Mutating a nanobody against an SCP2 sterol-binding domain-containing protein

The target is the SCP2 sterol-binding domain-containing protein from Amphritea sp.

Target sequence: MSDTQAMFEEMVGRFSSSAANGLDAVFQYKLDEGDAYFAAISEGDCTLGKGEHDDPSVVLLMDNQTFSEVLSGEANGMQAFMSGKIRAEGDIMLATRLETLFPVG

Starting nanobody, numbered sequentially along the chain: EVQLVESGGGLVQAGGSLRLSCAASGSTFSSNLTRWYRQAPGKQRELVASIINNGVRFYVDSVKGRFTISRDNAENTLYLQMNSLKPEDTAVYYCWDQESFFTAVDYWGQGTQVTVSS

All structures and outcomes here were computed from models of the binding interface, not measured.

1. The first candidate combined S31I, I52K, N54Q and A104E, and ranked far below the starting design, which remained the baseline. No reliable binding position emerged. In CDR2, I52 had rested against the target's F81, M82 and M93, while the other mutated residues only grazed the target. Putting a charged lysine on that hydrophobic patch was plausibly costly, though it was not tested alone.

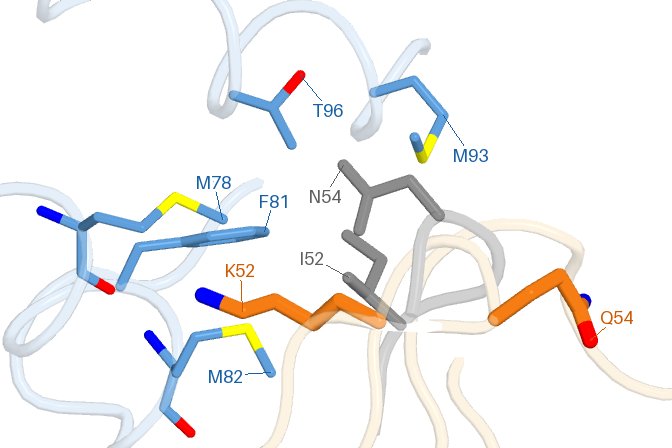
I52K and N54Q are overlaid on the earlier pose near target F81, M82 and M93, with old side chains gray, new ones orange and target residues blue. The close-ups each come from a single predicted structure, whose polar contacts are dashed; the discussion ignores those that don't recur across predictions.

2. With L33N, S50T, V56A and S100F, the modelled interface deteriorated sharply. In CDR1, the polar N33 gave up leucine's contacts with target F81 and M82, and the smaller A56 in CDR2 only skimmed M82. T50 kept serine's hydrogen bond to the target's M82 backbone. F100 reached target D91 and A104 gained a backbone hydrogen bond to target R87, but these apparently could not offset the lost hydrophobic packing.

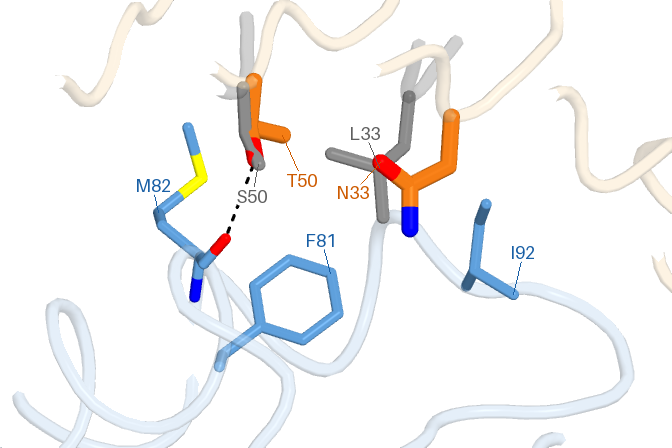
L33N and S50T are shown with target F81, M82 and I92.

3. F58Q together with A104H was predicted to weaken binding greatly, and the nanobody had no dependable placement. The F58 ring in CDR2 had covered target M82 and S83, a job that flexible, polar glutamine may do poorly. Histidine also added bulk in CDR3 near target R87 and E89, so either mutation could have been responsible.

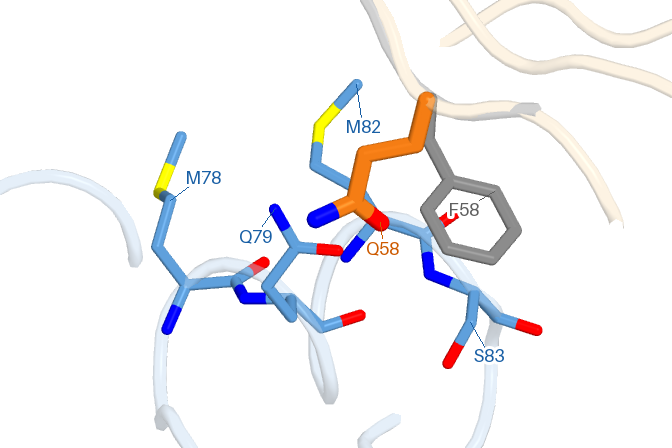
F58Q is superimposed on the earlier pose beside target Q79, M82 and S83.

4. The candidate carrying N32Q and I51L ranked lower. In CDR1, Q32 traded asparagine's contact with target M93 for packing against target I92 and a hydrogen bond to its backbone. L51, like isoleucine, hardly met the target. The neighbouring L33 lost its hold on target F81 and M82, suggesting that the new hydrogen bond came at the expense of more useful packing.

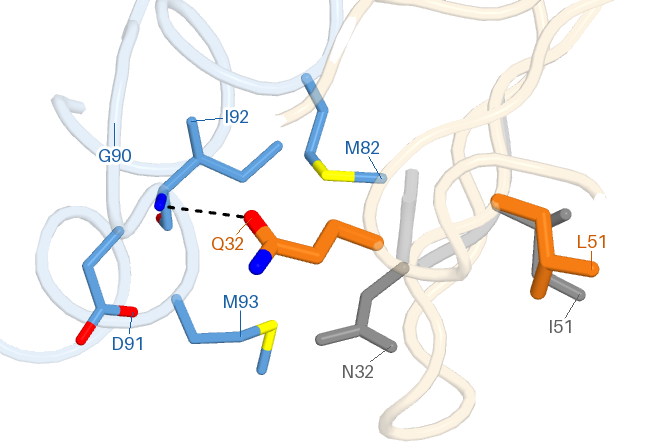
N32Q and I51L appear with target M82, I92 and M93.

5. N32L, S50P, I52Y and V56I came next and ranked far lower, without a trustworthy model of the complex. Proline removed the S50 hydroxyl that had bonded to the target's M82 backbone, and tyrosine may have crowded the space I52 filled against target F81, M82 and M93. The individual effects could not be separated.

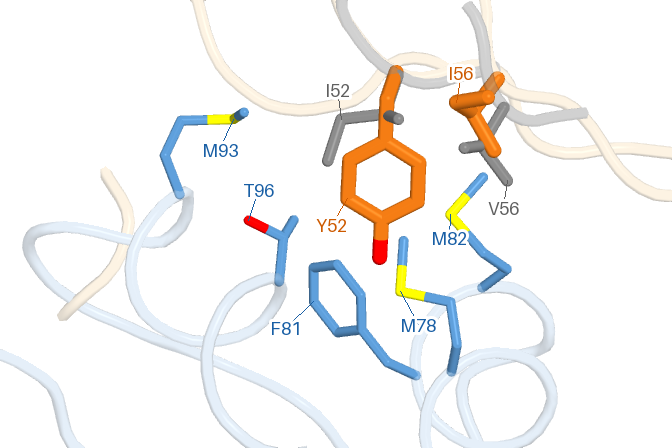
I52Y and V56I are placed on the earlier pose near target F81, M82 and M93.

6. Combining V56I, F58Y, E99R and D106E was predicted to weaken binding substantially. The docking became uncertain. D106 in CDR3 had formed a salt bridge with target R87, and glutamate, although equally charged, is longer and may have fitted badly. E99R reversed the charge of a nanobody residue with no stable target contact. The mutations at 56 and 58, both beside target M82, were chemically mild.

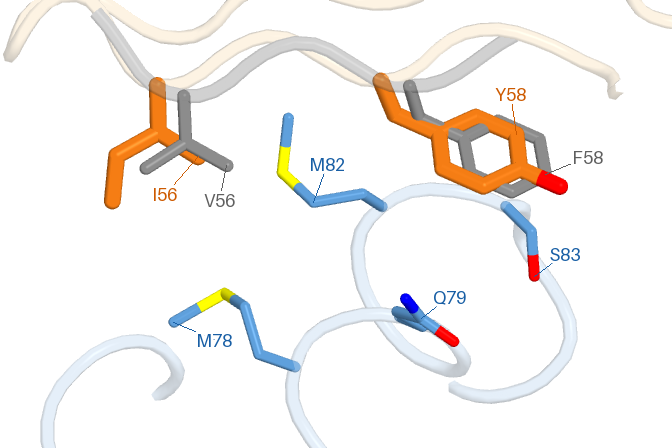
F58Y and V56I are drawn with target M78, Q79, M82 and S83.

7. A large drop in rank followed S50D, N54G, S100N and D106S, with no clear binding arrangement. N54 and S100 had been peripheral, but the other mutations struck polar anchors. Aspartate at 50 ordinarily cannot donate a hydrogen bond to the target's M82 backbone as serine had, and serine at 106 lacked the charge to pair with target R87. Either loss might explain the result.

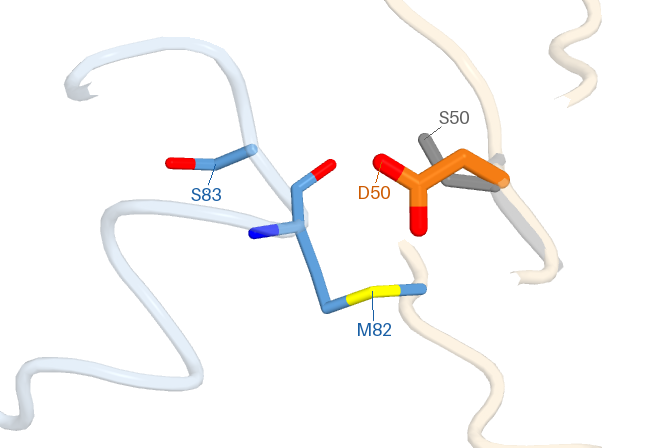
S50D is overlaid on the earlier pose next to target M82 and S83.

8. The candidate with R35K, S50N, F101K and D106I ranked far below the baseline and could not be placed with confidence. Isoleucine could not replace the D106 salt bridge to target R87, and asparagine may have been too large for serine's spot against target M82. R35 and F101 had made only light contacts, along target F81 to G84 and at target G90 respectively.

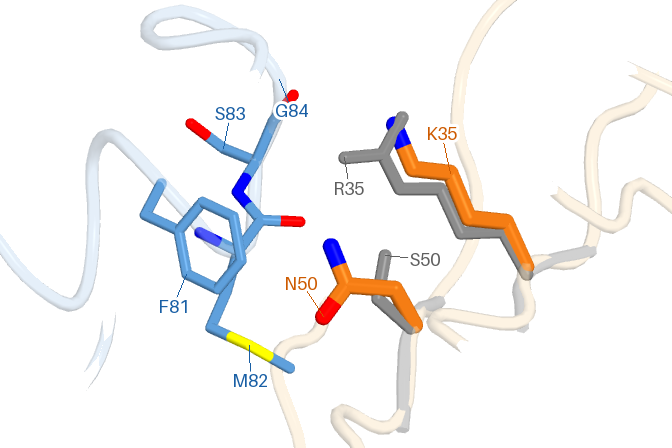
R35K and S50N are set on the earlier pose alongside target F81, M82, S83 and G84.

9. For Q98I and F101Q, both in CDR3, the modelled interface deteriorated. Q98 had lain against target R87 and hydrogen-bonded to the backbone of A88 in a target strand. Isoleucine has no polar group for that bond and only brushed R87. Q101 stayed as marginal as phenylalanine, while I52 lost contact with target F81 and M93, so the disturbance seemingly spread to CDR2.

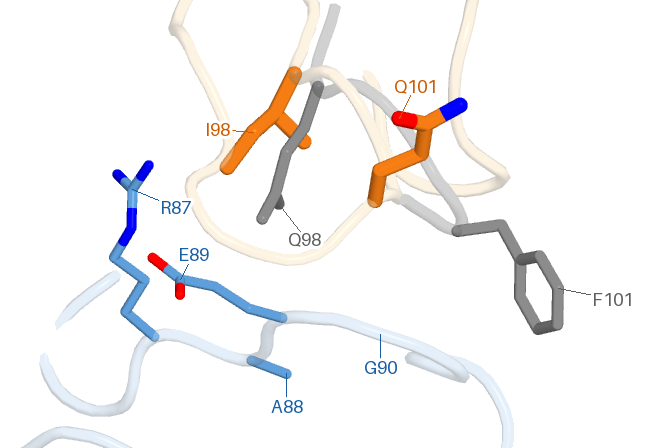
Q98I and F101Q are shown near target R87, A88, E89 and G90.

10. S100N with A104S was predicted to strengthen binding, and this candidate became the baseline. Where alanine had scarcely reached the target, S104 lay against target E89, hydrogen-bonded to the G90 backbone and used its own backbone to bond with R87. N100 made only faint contacts, but F101 gained a backbone-to-backbone hydrogen bond with target G90, and Q98 met target I92. Small polar side chains probably helped seat CDR3 along this strand and loop.

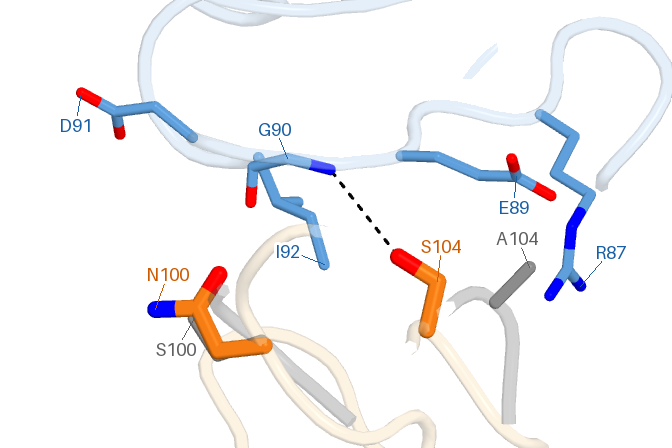
A104S and S100N appear with target R87, E89, G90, D91 and I92.

11. Adding N53G, F58Y, F101S and F102K improved the modelled interface, and all were carried forward. Y58 kept phenylalanine's contacts with target M82 and S83 and extended to Q79, a polar neighbour suited to its hydroxyl. S101 preserved the backbone bond to target G90, which evidently needed no aromatic ring. K102 approached target D55. G53 remained peripheral, while the adjacent I52 gained contact with target T96.

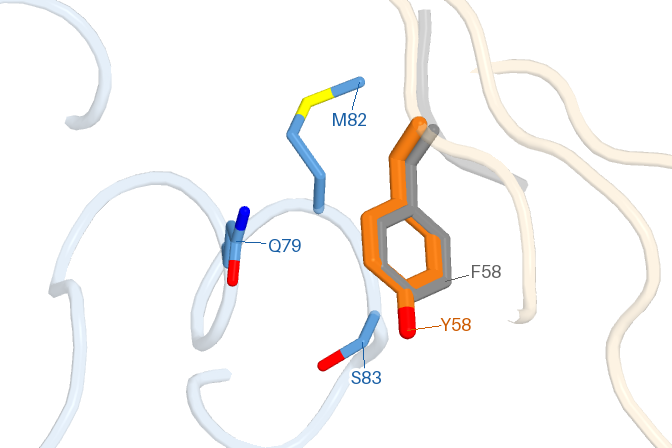
F58Y is drawn beside target Q79, M82 and S83.

12. R35N, I52L, Y58F and S101L ranked far lower, leaving the binding position unresolved. Leucine is as hydrophobic as isoleucine but branches differently, and may have fitted less well among target F81, M82, M93 and T96. R35N also shortened and neutralised a side chain near target M82. Phenylalanine at 58 had worked in the starting design, making it a less likely cause.

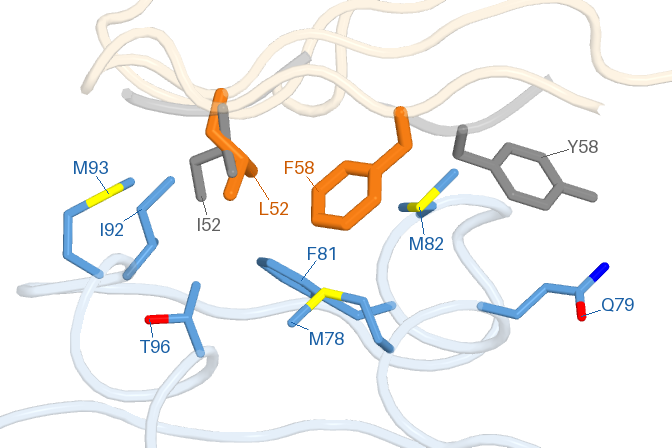
I52L and Y58F are shown with target Q79, F81, M82, M93 and T96.

13. The set N32R, V56R, Y58L and D106L was predicted to weaken binding markedly. L106 lost the salt bridge to target R87, and the S104 backbone bond to that arginine went too. R56 and L58 gave up target M82 and S83 respectively, and R32 had no lasting contact. New salt bridges formed from R56 to the target's E99 and from K102 to its D55, and R35 bonded to the target's M82 backbone, but these apparently did not compensate.

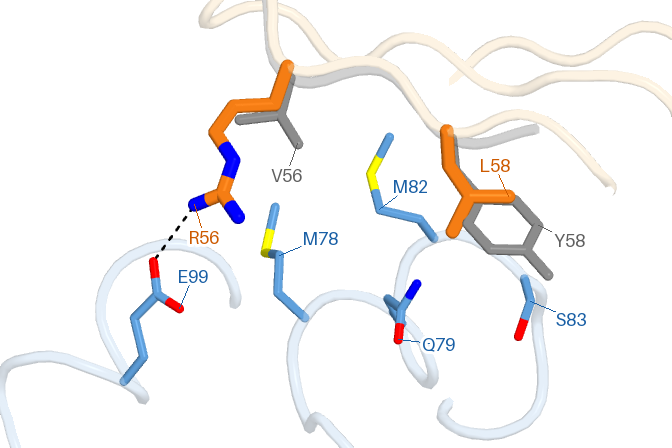
Y58L and V56R appear with target M78, Q79, M82, S83 and E99.

14. With R35S and E99A, the modelled interface deteriorated severely. The nanobody's R35 had lightly touched target F81 through G84, and its E99 had grazed target I92. Neither shorter replacement kept a stable contact. Such small losses did not explain so large a drop, although either residue may have helped shape the binding surface.

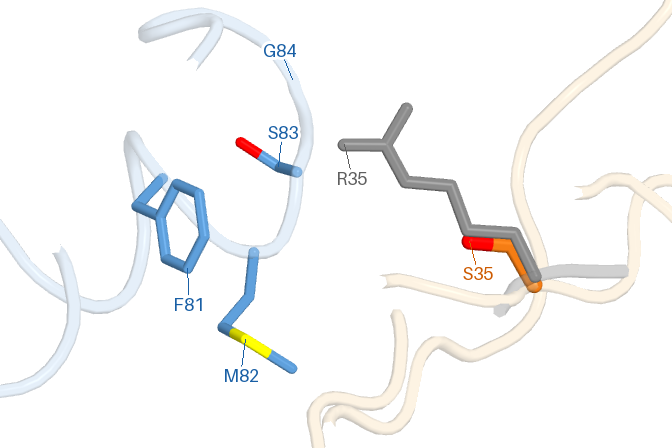
R35S is shown next to target F81, M82, S83 and G84.

15. The candidate with S31N, V56I, R57T and V105P ranked higher and took over as the baseline. I56 retained valine's contacts with target M78 and M82 and also reached T96, as might be expected from its extra carbon. N31 and T57 remained marginal, and P105 stayed off the target, though it may have stiffened CDR3. Elsewhere, R35 hydrogen-bonded to the target's M82 backbone and K102 formed a salt bridge with target D55.

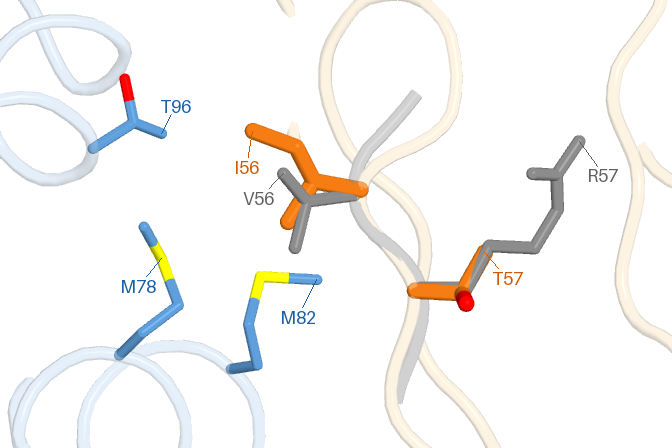
V56I and R57T are drawn with target M78, M82 and T96.

16. L33P, G53S, Y58R and T103E together were predicted to weaken binding greatly, and no credible pose was found. Proline removed the leucine that had covered target F81 and M82, and may have distorted CDR1. Arginine replaced the ring lying across target Q79, M82 and S83. E103 also brought negative charge near target E89, a possible further penalty.

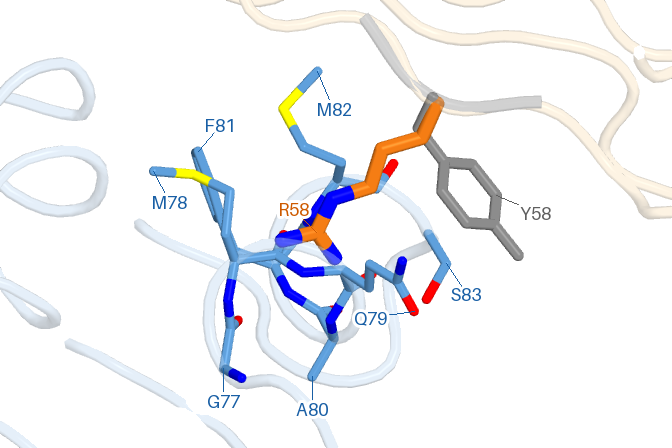
Y58R is superimposed on the earlier pose near target Q79, M82 and S83.

17. G53M and N100D lowered the ranking. In this baseline, N100 had nestled against target D91 and I92 and hydrogen-bonded to the I92 backbone. D100 lost those contacts, perhaps because it lacked the amide donor and was repelled by D91. M53 found no steady partner, and I56 lost contact with target M78 and T96.

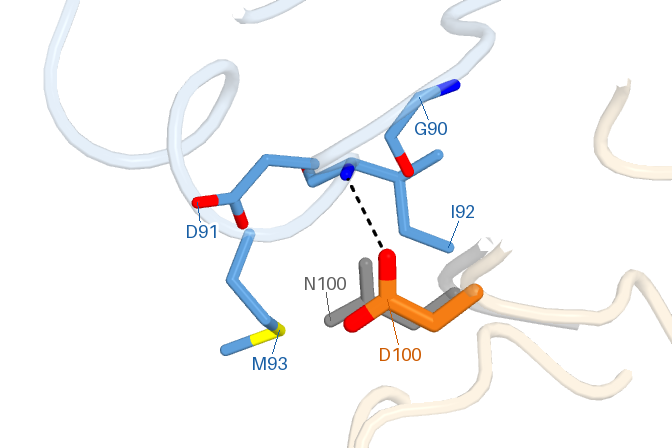
N100D is shown with target G90, D91, I92 and M93.

18. With G53D and S104N, the modelled interface deteriorated. N104 kept serine's interactions and pressed more closely against target G90, but S101 lost its backbone bond to that glycine, suggesting that the larger side chain had nudged the loop. D53 only skirted target M93, though giving up glycine's flexibility may have mattered, and N54 gained contact with target T96.

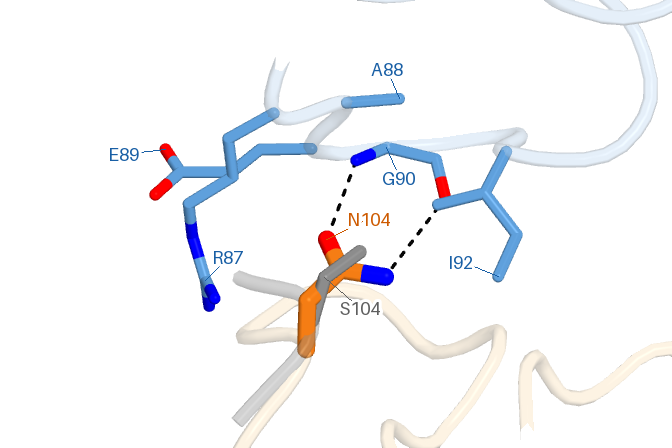
S104N appears beside target R87, E89 and G90.

The best design was candidate 15, which ranked far above the start and had a confidently predicted interface. It carried S31N, N53G, V56I, R57T, F58Y, S100N, F101S, F102K, A104S and V105P.

Final sequence: EVQLVESGGGLVQAGGSLRLSCAASGSTFSNNLTRWYRQAPGKQRELVASIIGNGITYYVDSVKGRFTISRDNAENTLYLQMNSLKPEDTAVYYCWDQENSKTSPDYWGQGTQVTVSS

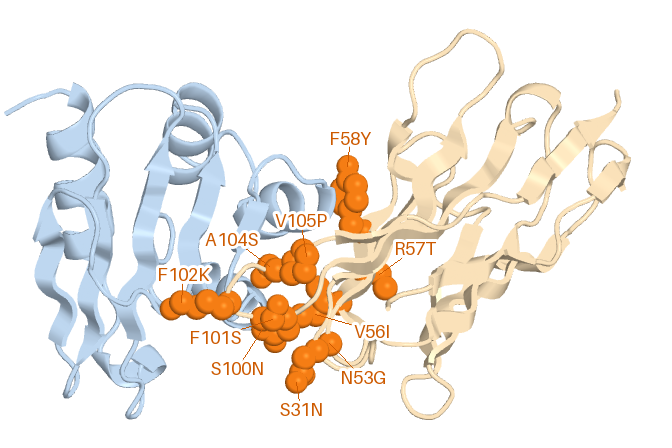
The whole final complex is shown with the target pale blue, the binder pale orange and side chains that differ from the start as orange spheres.

Because mutations always came in groups, preferences at single positions are inferences. On the target's helical patch of M78, F81, M82, M93 and T96, the predictions favored hydrophobic cover from the binder's L33, I52 and I56. They also favored an aromatic ring at 58, with tyrosine spanning target Q79, M82 and S83, and framework L47 beside S83. The small S50 and the long R35 supplied hydrogen bonds to the target's M82 backbone.

Along the target's strand and loop from R87 to I92, the predictions favored neutral polar side chains that bond to backbone: the binder's Q98 to A88, S104 to G90 and N100 to I92, with the S101 main chain also meeting G90. Charge was favored where it had a partner, with binder D106 facing target R87 and binder K102 facing target D55.

The predictions argued against replacing the binder's L33, R35, S50, I52 or D106, since every candidate that did so ranked far lower. They also disfavored a non-aromatic residue at 58, replacing G53 once it was in place, an acid at 100 and anything larger than serine at 104. New contacts did not pay when existing hydrophobic packing or backbone hydrogen bonds were lost along the way.